Side-chain swaps in a nanobody against a plasmid stabilization system protein

The target was a plasmid stabilization system protein from Planctomycetia, possibly a single domain of it.

Target sequence: MPNSICIRPRARLDIVELAVFLGERNAELADRFLNACESTFQLLADSPGIGGAYPTTDQRLENLSVFRVSGFPNHVLFYYRRPQEIEIVRVLHGARDIDFILPET

Starting nanobody, numbered sequentially rather than by an antibody scheme: EVQLVESGGGLVQAGGSLRLSCAASGSTSLLLRTGWYRQAPGKQRVVVASIAALGGTKYSNSVKGRFTISRDNAKNTVYLQMNSLKPEDTAVYYCWLLKMSGVNYWGQGTQVTVSS

Predicted starting complex, target first:
Amino acid sequence: MPNSICIRPRARLDIVELAVFLGERNAELADRFLNACESTFQLLADSPGIGGAYPTTDQRLENLSVFRVSGFPNHVLFYYRRPQEIEIVRVLHGARDIDFILPET
Amino acid sequence: EVQLVESGGGLVQAGGSLRLSCAASGSTSLLLRTGWYRQAPGKQRVVVASIAALGGTKYSNSVKGRFTISRDNAKNTVYLQMNSLKPEDTAVYYCWLLKMSGVNYWGQGTQVTVSS
């Protein structure tokens, strides 16, 4: 069975917020970013193992994987590999740190 | 490619201190997070401390208040200052570096032995 893509509501907000920010700098960047996210989600659904492990002391982040948004090397995608599913947790500019962004377990 | 070389391990009495260094060679651009994990005999590897590209630090509960991680960006070197060492801190300590691409790099490890 092919993997499905599940995007957490907060990750959807991440994507919108980043697209708005990029669009303020260059209107065409917003569209390219949204397309890049979709392409990257499909790539991860096809090949879920291509991301790297996120080493952490935080139990909320156990087994979390990391990959870049295609064409946007400063934008990091955090995801879990679930049975027959890729769960997108957050999409962040690399200057932000998921360990400090998640307020709860 | 990135190569990580650890140094500073050794034998120390309980209550003593050691400073580990991890020198990175190669490009560390697009660094997401770097840090240390340790593996005691017969145990799984656990993350001990880490530091984000902008300087935010995280520590395991077992080392909070005793260990301090820091990074010298000019030298591409990360340090782990280990104070008030306990026999339970005995382990091989490994440096690691994670890039935003998801690529992880690992050092070969340095032995820390704390005698009672």

Every structure and outcome below was computed, and none was measured.

Round 1 made two CDR1 swaps, L30Y and R33K, and the pair was predicted to improve binding. L30 had only grazed target P73 and N74, whereas the broader tyrosine lay against both. R33 had formed salt bridges with target D97 and D99. The lysine kept only the one to D99, still rested on target Y54, and added a hydrogen bond to the backbone of target P55. Binder A52 lost its contact with target D97. Either swap could have supplied the gain, and both went into the incumbent, the best design so far.

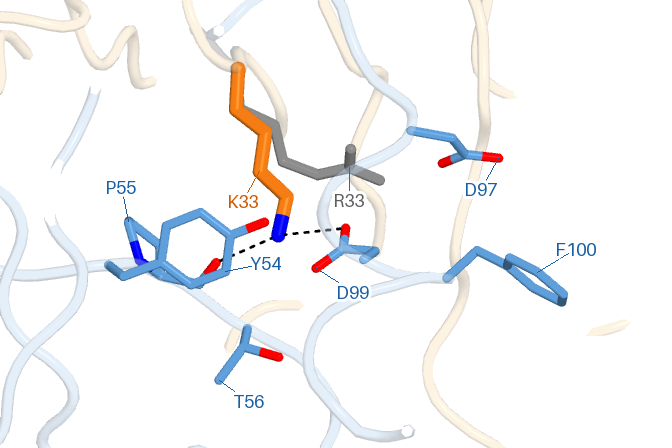
R33K beside target Y54, P55, D97 and D99, with the old side chain in gray, the new one in orange and target residues in blue. Only one of the repeated predictions is pictured each time, with dashes for its possible hydrogen bonds; the description keeps to bonds found in a majority of the models.

Round 2 combined S101T and G102S in CDR3, for a large predicted loss. In the incumbent, S101 sat at the edge of the target strand V66–R68, and G102 made a backbone-to-backbone hydrogen bond with target G52. The variant could not be placed reliably on the target. Glycine allows close approaches and backbone angles that other residues disfavor, so serine may have disturbed the loop, though the branched threonine could also have contributed.

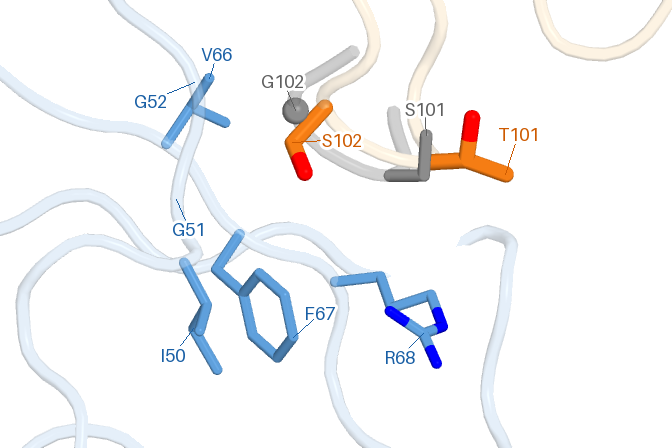
S101T and G102S near target G52 and the strand V66–R68.

In round 3, Y30L with G102N was far inferior by the score, and no dependable binding arrangement emerged. The first swap withdrew the ring from target P73 and N74, and the second again put a side chain on the glycine bonded to target G52. Since the starting design had bound in the model with L30, the asparagine was the likelier cause.

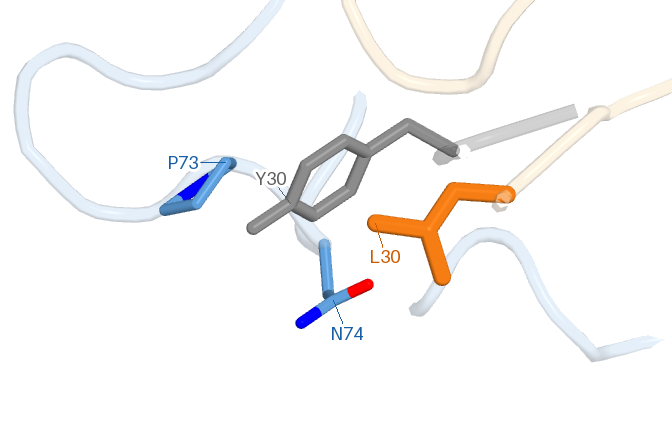
Y30L near target P73 and N74, with the variant superimposed on the earlier design's pose.

Round 4 tried G56A and Y59R in CDR2 and left the score about level. The alanine just reached target D97, where glycine had made no consistent contact, and the arginine brushed target T57 as the tyrosine had. Neither side chain engaged the target closely, which probably explained the indifference. The incumbent stayed.

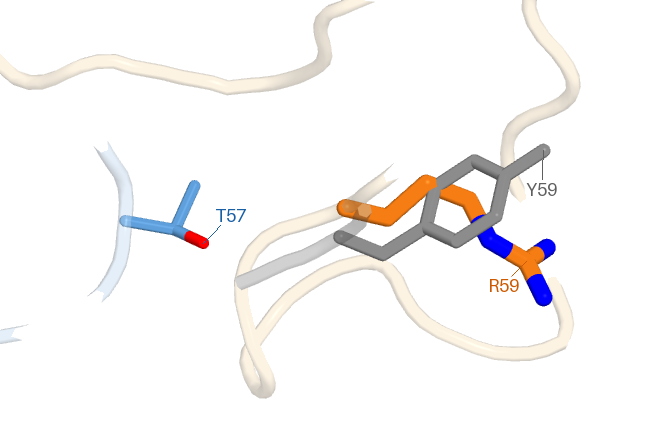
Y59R next to target T57.

Round 5 paired L32Q with S101R and was predicted to weaken binding severely. L32 had nestled against the aromatic rings of target Y54 and F78, a setting that offers a polar amide little in return for shedding water. The arginine added bulk and positive charge near target R68. Both were plausible liabilities, but the modelled complex was too uncertain to tell them apart.

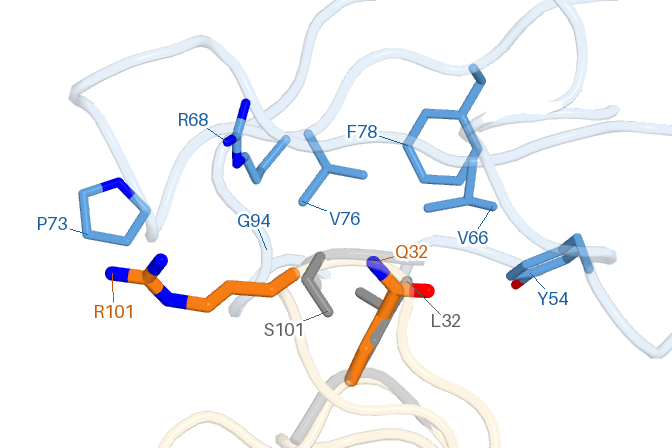
L32Q and S101R overlaid on the earlier design's pose, among target Y54, V66, R68 and F78.

Round 6, L54F with S101N, brought no appreciable change in predicted binding. In CDR2, the phenylalanine lay on target R96 and D97, where leucine had covered A95 and R96. The asparagine settled against target R68, and binder Y37 picked up a contact with target P55. The added contacts yielded no net benefit and neither swap was kept, although position 101 appeared able to accept a modest, unbranched polar residue.

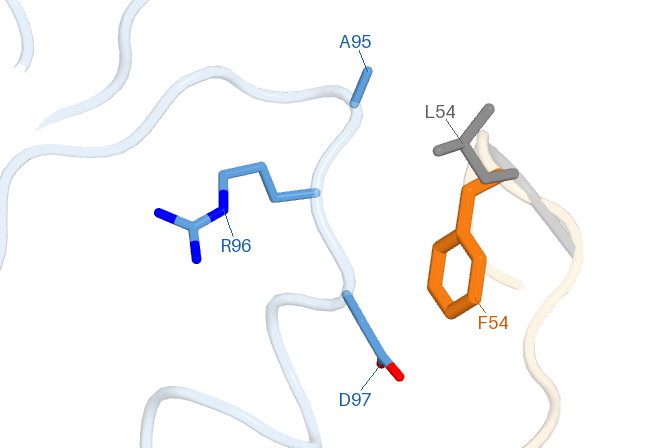
L54F alongside target A95, R96 and D97.

Round 7 tested L98V alone in CDR3, and the design scored about the same as the incumbent. Leucine had leaned on target Y54, and the shorter valine leaned on the neighboring P55 instead. One small hydrophobic contact seemed to substitute for another, and L98 remained.

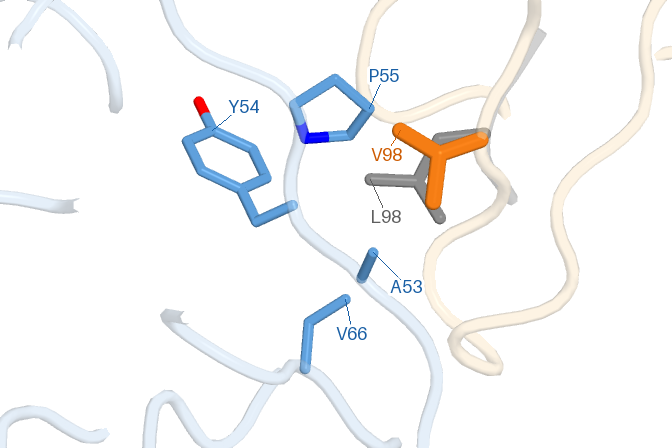
L98V by target A53, Y54, P55 and V66.

In round 8, the single swap S101G was predicted to impair binding. Like serine, glycine made only marginal contact with target V66, F67 and R68, and binder L98 even gained a contact with target V66. The contacts therefore did not explain the loss. A second glycine beside G102 may have made the loop too flexible.

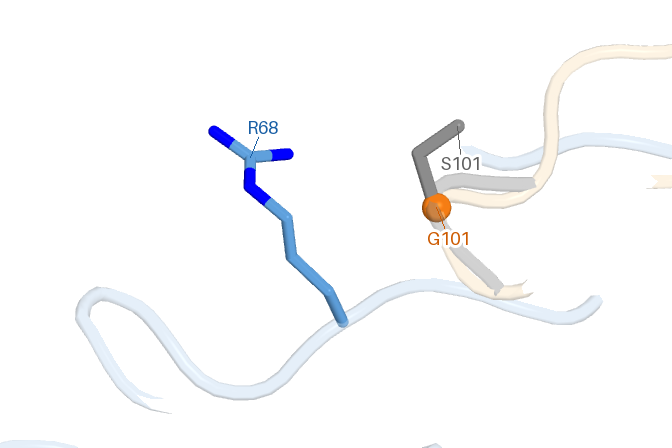
S101G near target R68.

Round 9 put a large residue at the same site, S101Y, and the predicted loss was large. Serine's light touch on the target V66–R68 strand gave way to a complex with no trustworthy geometry. Taken with the glycine and asparagine results, this suggested that the position benefited from a side chain but had little room for an aromatic ring.

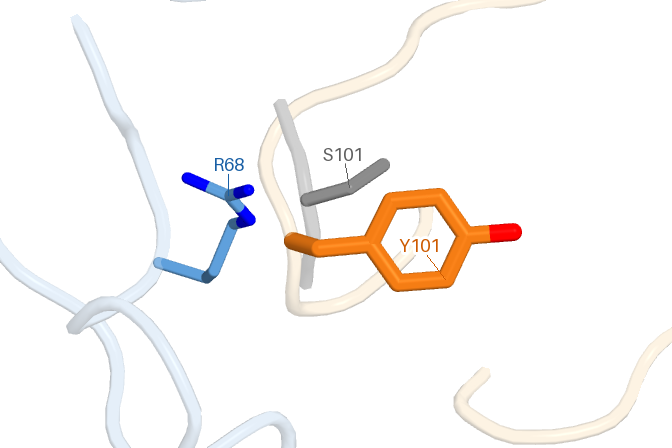
S101Y near target R68.

Round 10 made G102T by itself, which proved far inferior by the score. The threonine pressed on target V66 and F67, and the backbone hydrogen bond to target G52 disappeared. The effects reached CDR1: binder K33 gained a contact with target P55, but Y30 came away from target P73 and N74, and L32 from target Y54. A side chain at 102 apparently displaced the nanobody, a reading consistent with the losses in rounds 2 and 3.

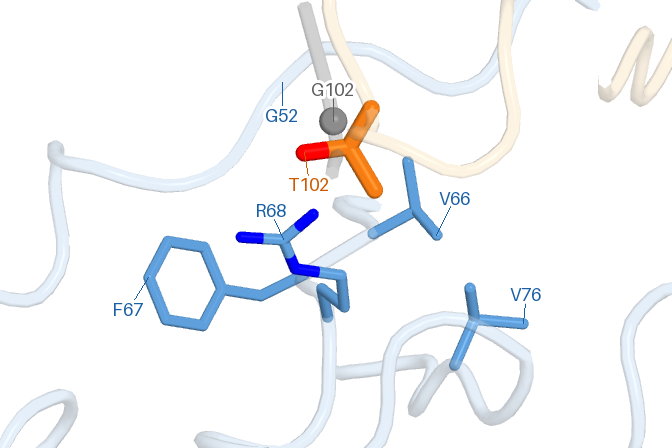
G102T between target G52 and the strand V66–R68.

Round 11 introduced Y30W and L98P, and predicted binding weakened sharply. The incumbent's contacts at these sites, Y30 on target P73 and N74 and L98 on target Y54, had no reliable counterpart because the variant's placement was uncertain. Proline removes a backbone hydrogen-bond donor and could have distorted the base of CDR3, while tryptophan may have been too bulky. Their shares could not be separated.

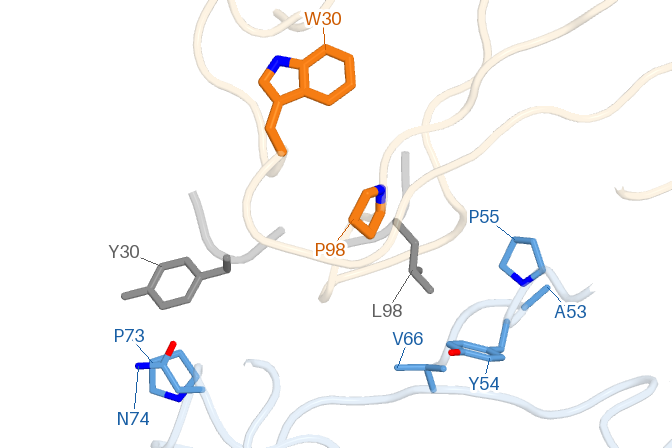
Y30W and L98P mapped onto the earlier design's pose, near target Y54, P55, P73 and N74.

Round 12, Y30N with M100P, also gave a large predicted loss. The asparagine hydrogen-bonded to target N74 but gave up the ring's packing on P73 and N74. M100 had stretched across target N74, V76 and G94, and proline kept only V76 while making a backbone hydrogen bond with target R68. Binder L32 gained a contact with target I98, and binder N104 lost its bond to the backbone of target A53. The new hydrogen bonds seemingly could not make up for the lost packing or a reshaped CDR3.

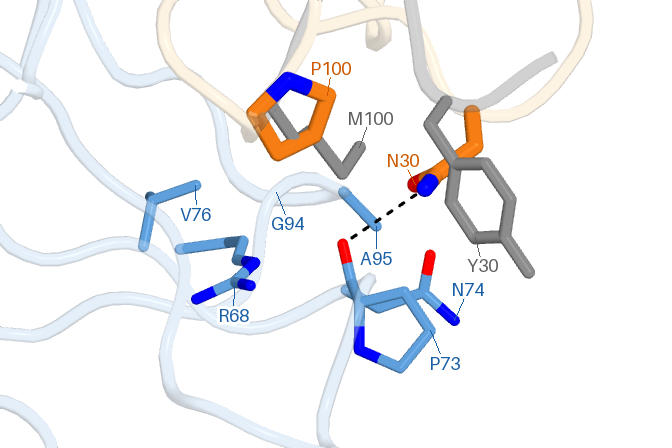
Y30N and M100P among target R68, P73, N74, V76 and G94.

Round 13 returned to CDR2 with A52G and G56S, and the result was superior by the score. Binder position 52 had no persistent target contact before or after. The serine lightly touched target D97, and binder L54 now packed against that aspartate too. Removing a methyl group may have let the loop settle closer, and a hydroxyl is a suitable partner for a carboxylate, but these small contact changes did not establish a cause. Both swaps joined the incumbent.

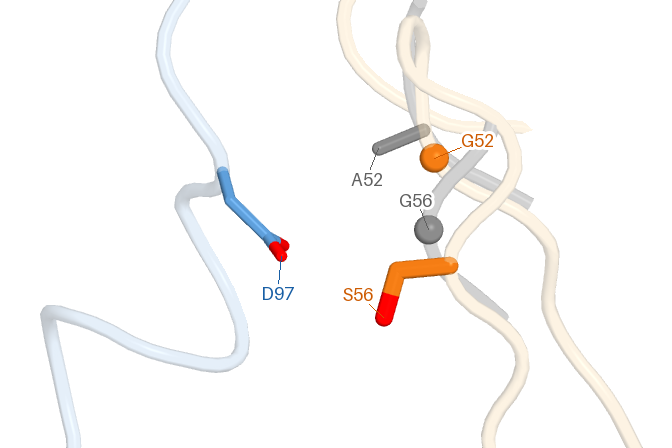
A52G and G56S, with target D97.

In round 14, L98F alone was predicted to strengthen binding. Where leucine had reached only target Y54, the phenylalanine spread over target G52, A53, Y54, P55 and V66. Binder K33 lost its packing against target D99, and binder N104 lost its hydrogen bond to target A53. The flat ring probably outweighed these by covering a largely nonpolar patch that leucine and valine had left underfilled. F98 was carried forward.

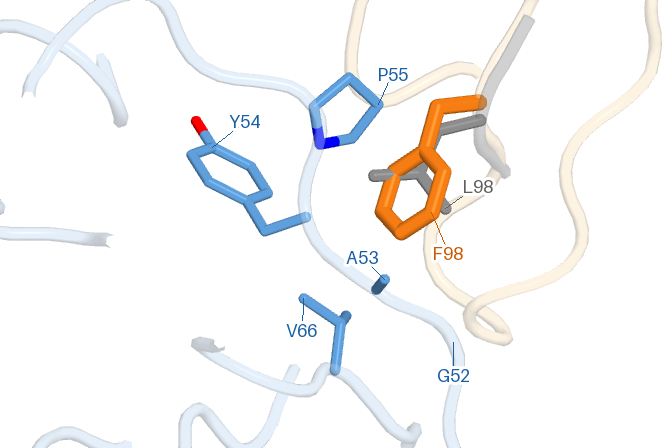
L98F against target G52, A53, Y54, P55 and V66.

Round 15 combined K58N and M100Y, and the design was inferior by the score. The asparagine hydrogen-bonded to target D99, against which the lysine had packed. The tyrosine retained methionine's contacts with target N74, V76 and G94 and added a hydrogen bond to the G94 backbone, while binder L32 shifted from target G94 to I98. The contacts offered no clear explanation. Removing a positive charge near an aspartate, or stiffening a flexible side chain, might have been the cost.

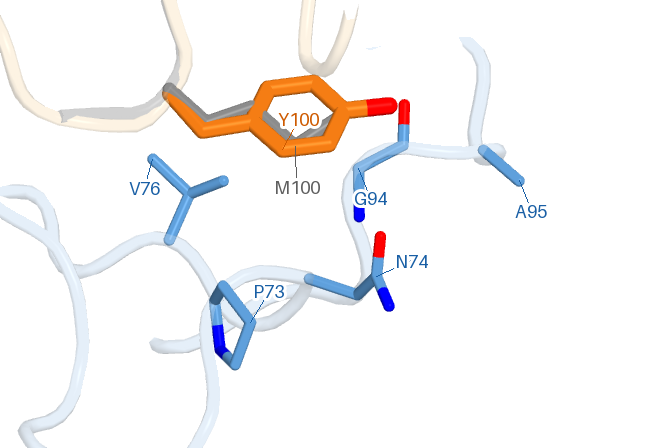
M100Y near target N74, V76 and G94.

Round 16 tried Y30W with K58P and was predicted to impair binding greatly. Locally little changed: tryptophan still lay on target P73 and N74, and proline still touched target D99. Binder L32, however, lost its contact with target F78. The larger ring may have nudged CDR1, or proline may have strained the strand leaving CDR2 while removing its charge. Neither swap was tested alone.

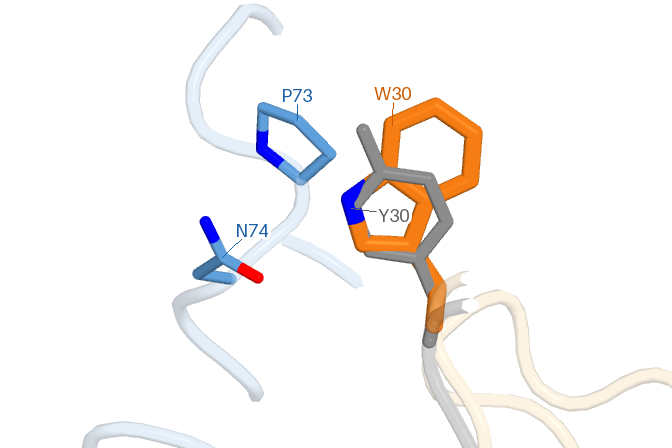
Y30W beside target P73 and N74.

Round 17 made S56K and S101G, for a large predicted loss and no credible docked arrangement. In the incumbent, S56 by now formed a hydrogen bond with target D97, and S101 still skirted target V66–R68. S101G had been unfavorable alone in round 8 and probably contributed again. Lysine's charge might seem to suit D97, but it did not rescue the pair, and its own effect remained unknown.

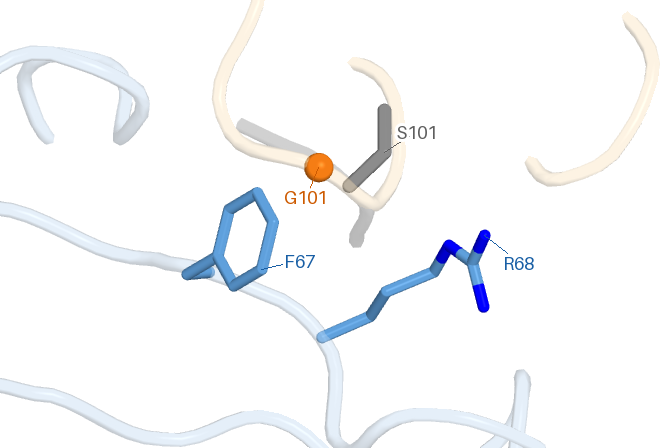
S101G near target F67 and R68.

The best design overall was the incumbent from round 14, carrying L30Y, R33K, A52G, G56S and L98F. It was far superior to the start by the score, and its interface was predicted with confidence.

Final nanobody: EVQLVESGGGLVQAGGSLRLSCAASGSTSYLLKTGWYRQAPGKQRVVVASIGALGSTKYSNSVKGRFTISRDNAKNTVYLQMNSLKPEDTAVYYCWLFKMSGVNYWGQGTQVTVSS

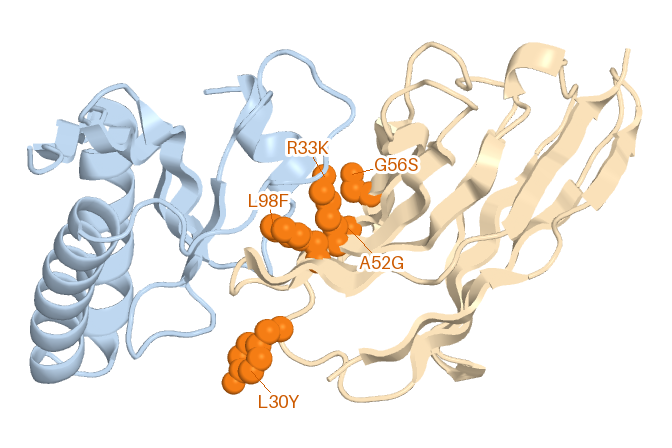
The whole final complex, with the target in pale blue, the binder in pale orange and side chains that differ from the start as orange spheres.

For this target, the predictions favored nonpolar coverage of the G52–P55 loop and the adjoining strands. Phenylalanine at binder position 98 was the only improvement isolated by a single swap. Around it, binder L32 met target Y54, F78 and G94, M100 spanned target N74, V76 and G94, and Y30 covered target P73 and N74. Binder W96 and framework V47 also rested on target P55, though neither was varied.

Toward the target's acidic D97 and D99, the favored design offered a salt bridge from K33, a hydrogen bond from S56, and packing from L54 and K58, with glycine at binder position 52. The support for these choices came from paired swaps, so individual credit remained uncertain.

The predictions argued for keeping glycine at binder position 102 and a small polar residue at 101, and against a side chain at the former or either glycine or tyrosine at the latter. Proline at 58, 98 or 100, tryptophan at 30 and glutamine at 32 appeared only in pairs that fared very poorly, and so warranted caution. Extra hydrogen bonds did not by themselves ensure a predicted gain when they came with disturbed packing.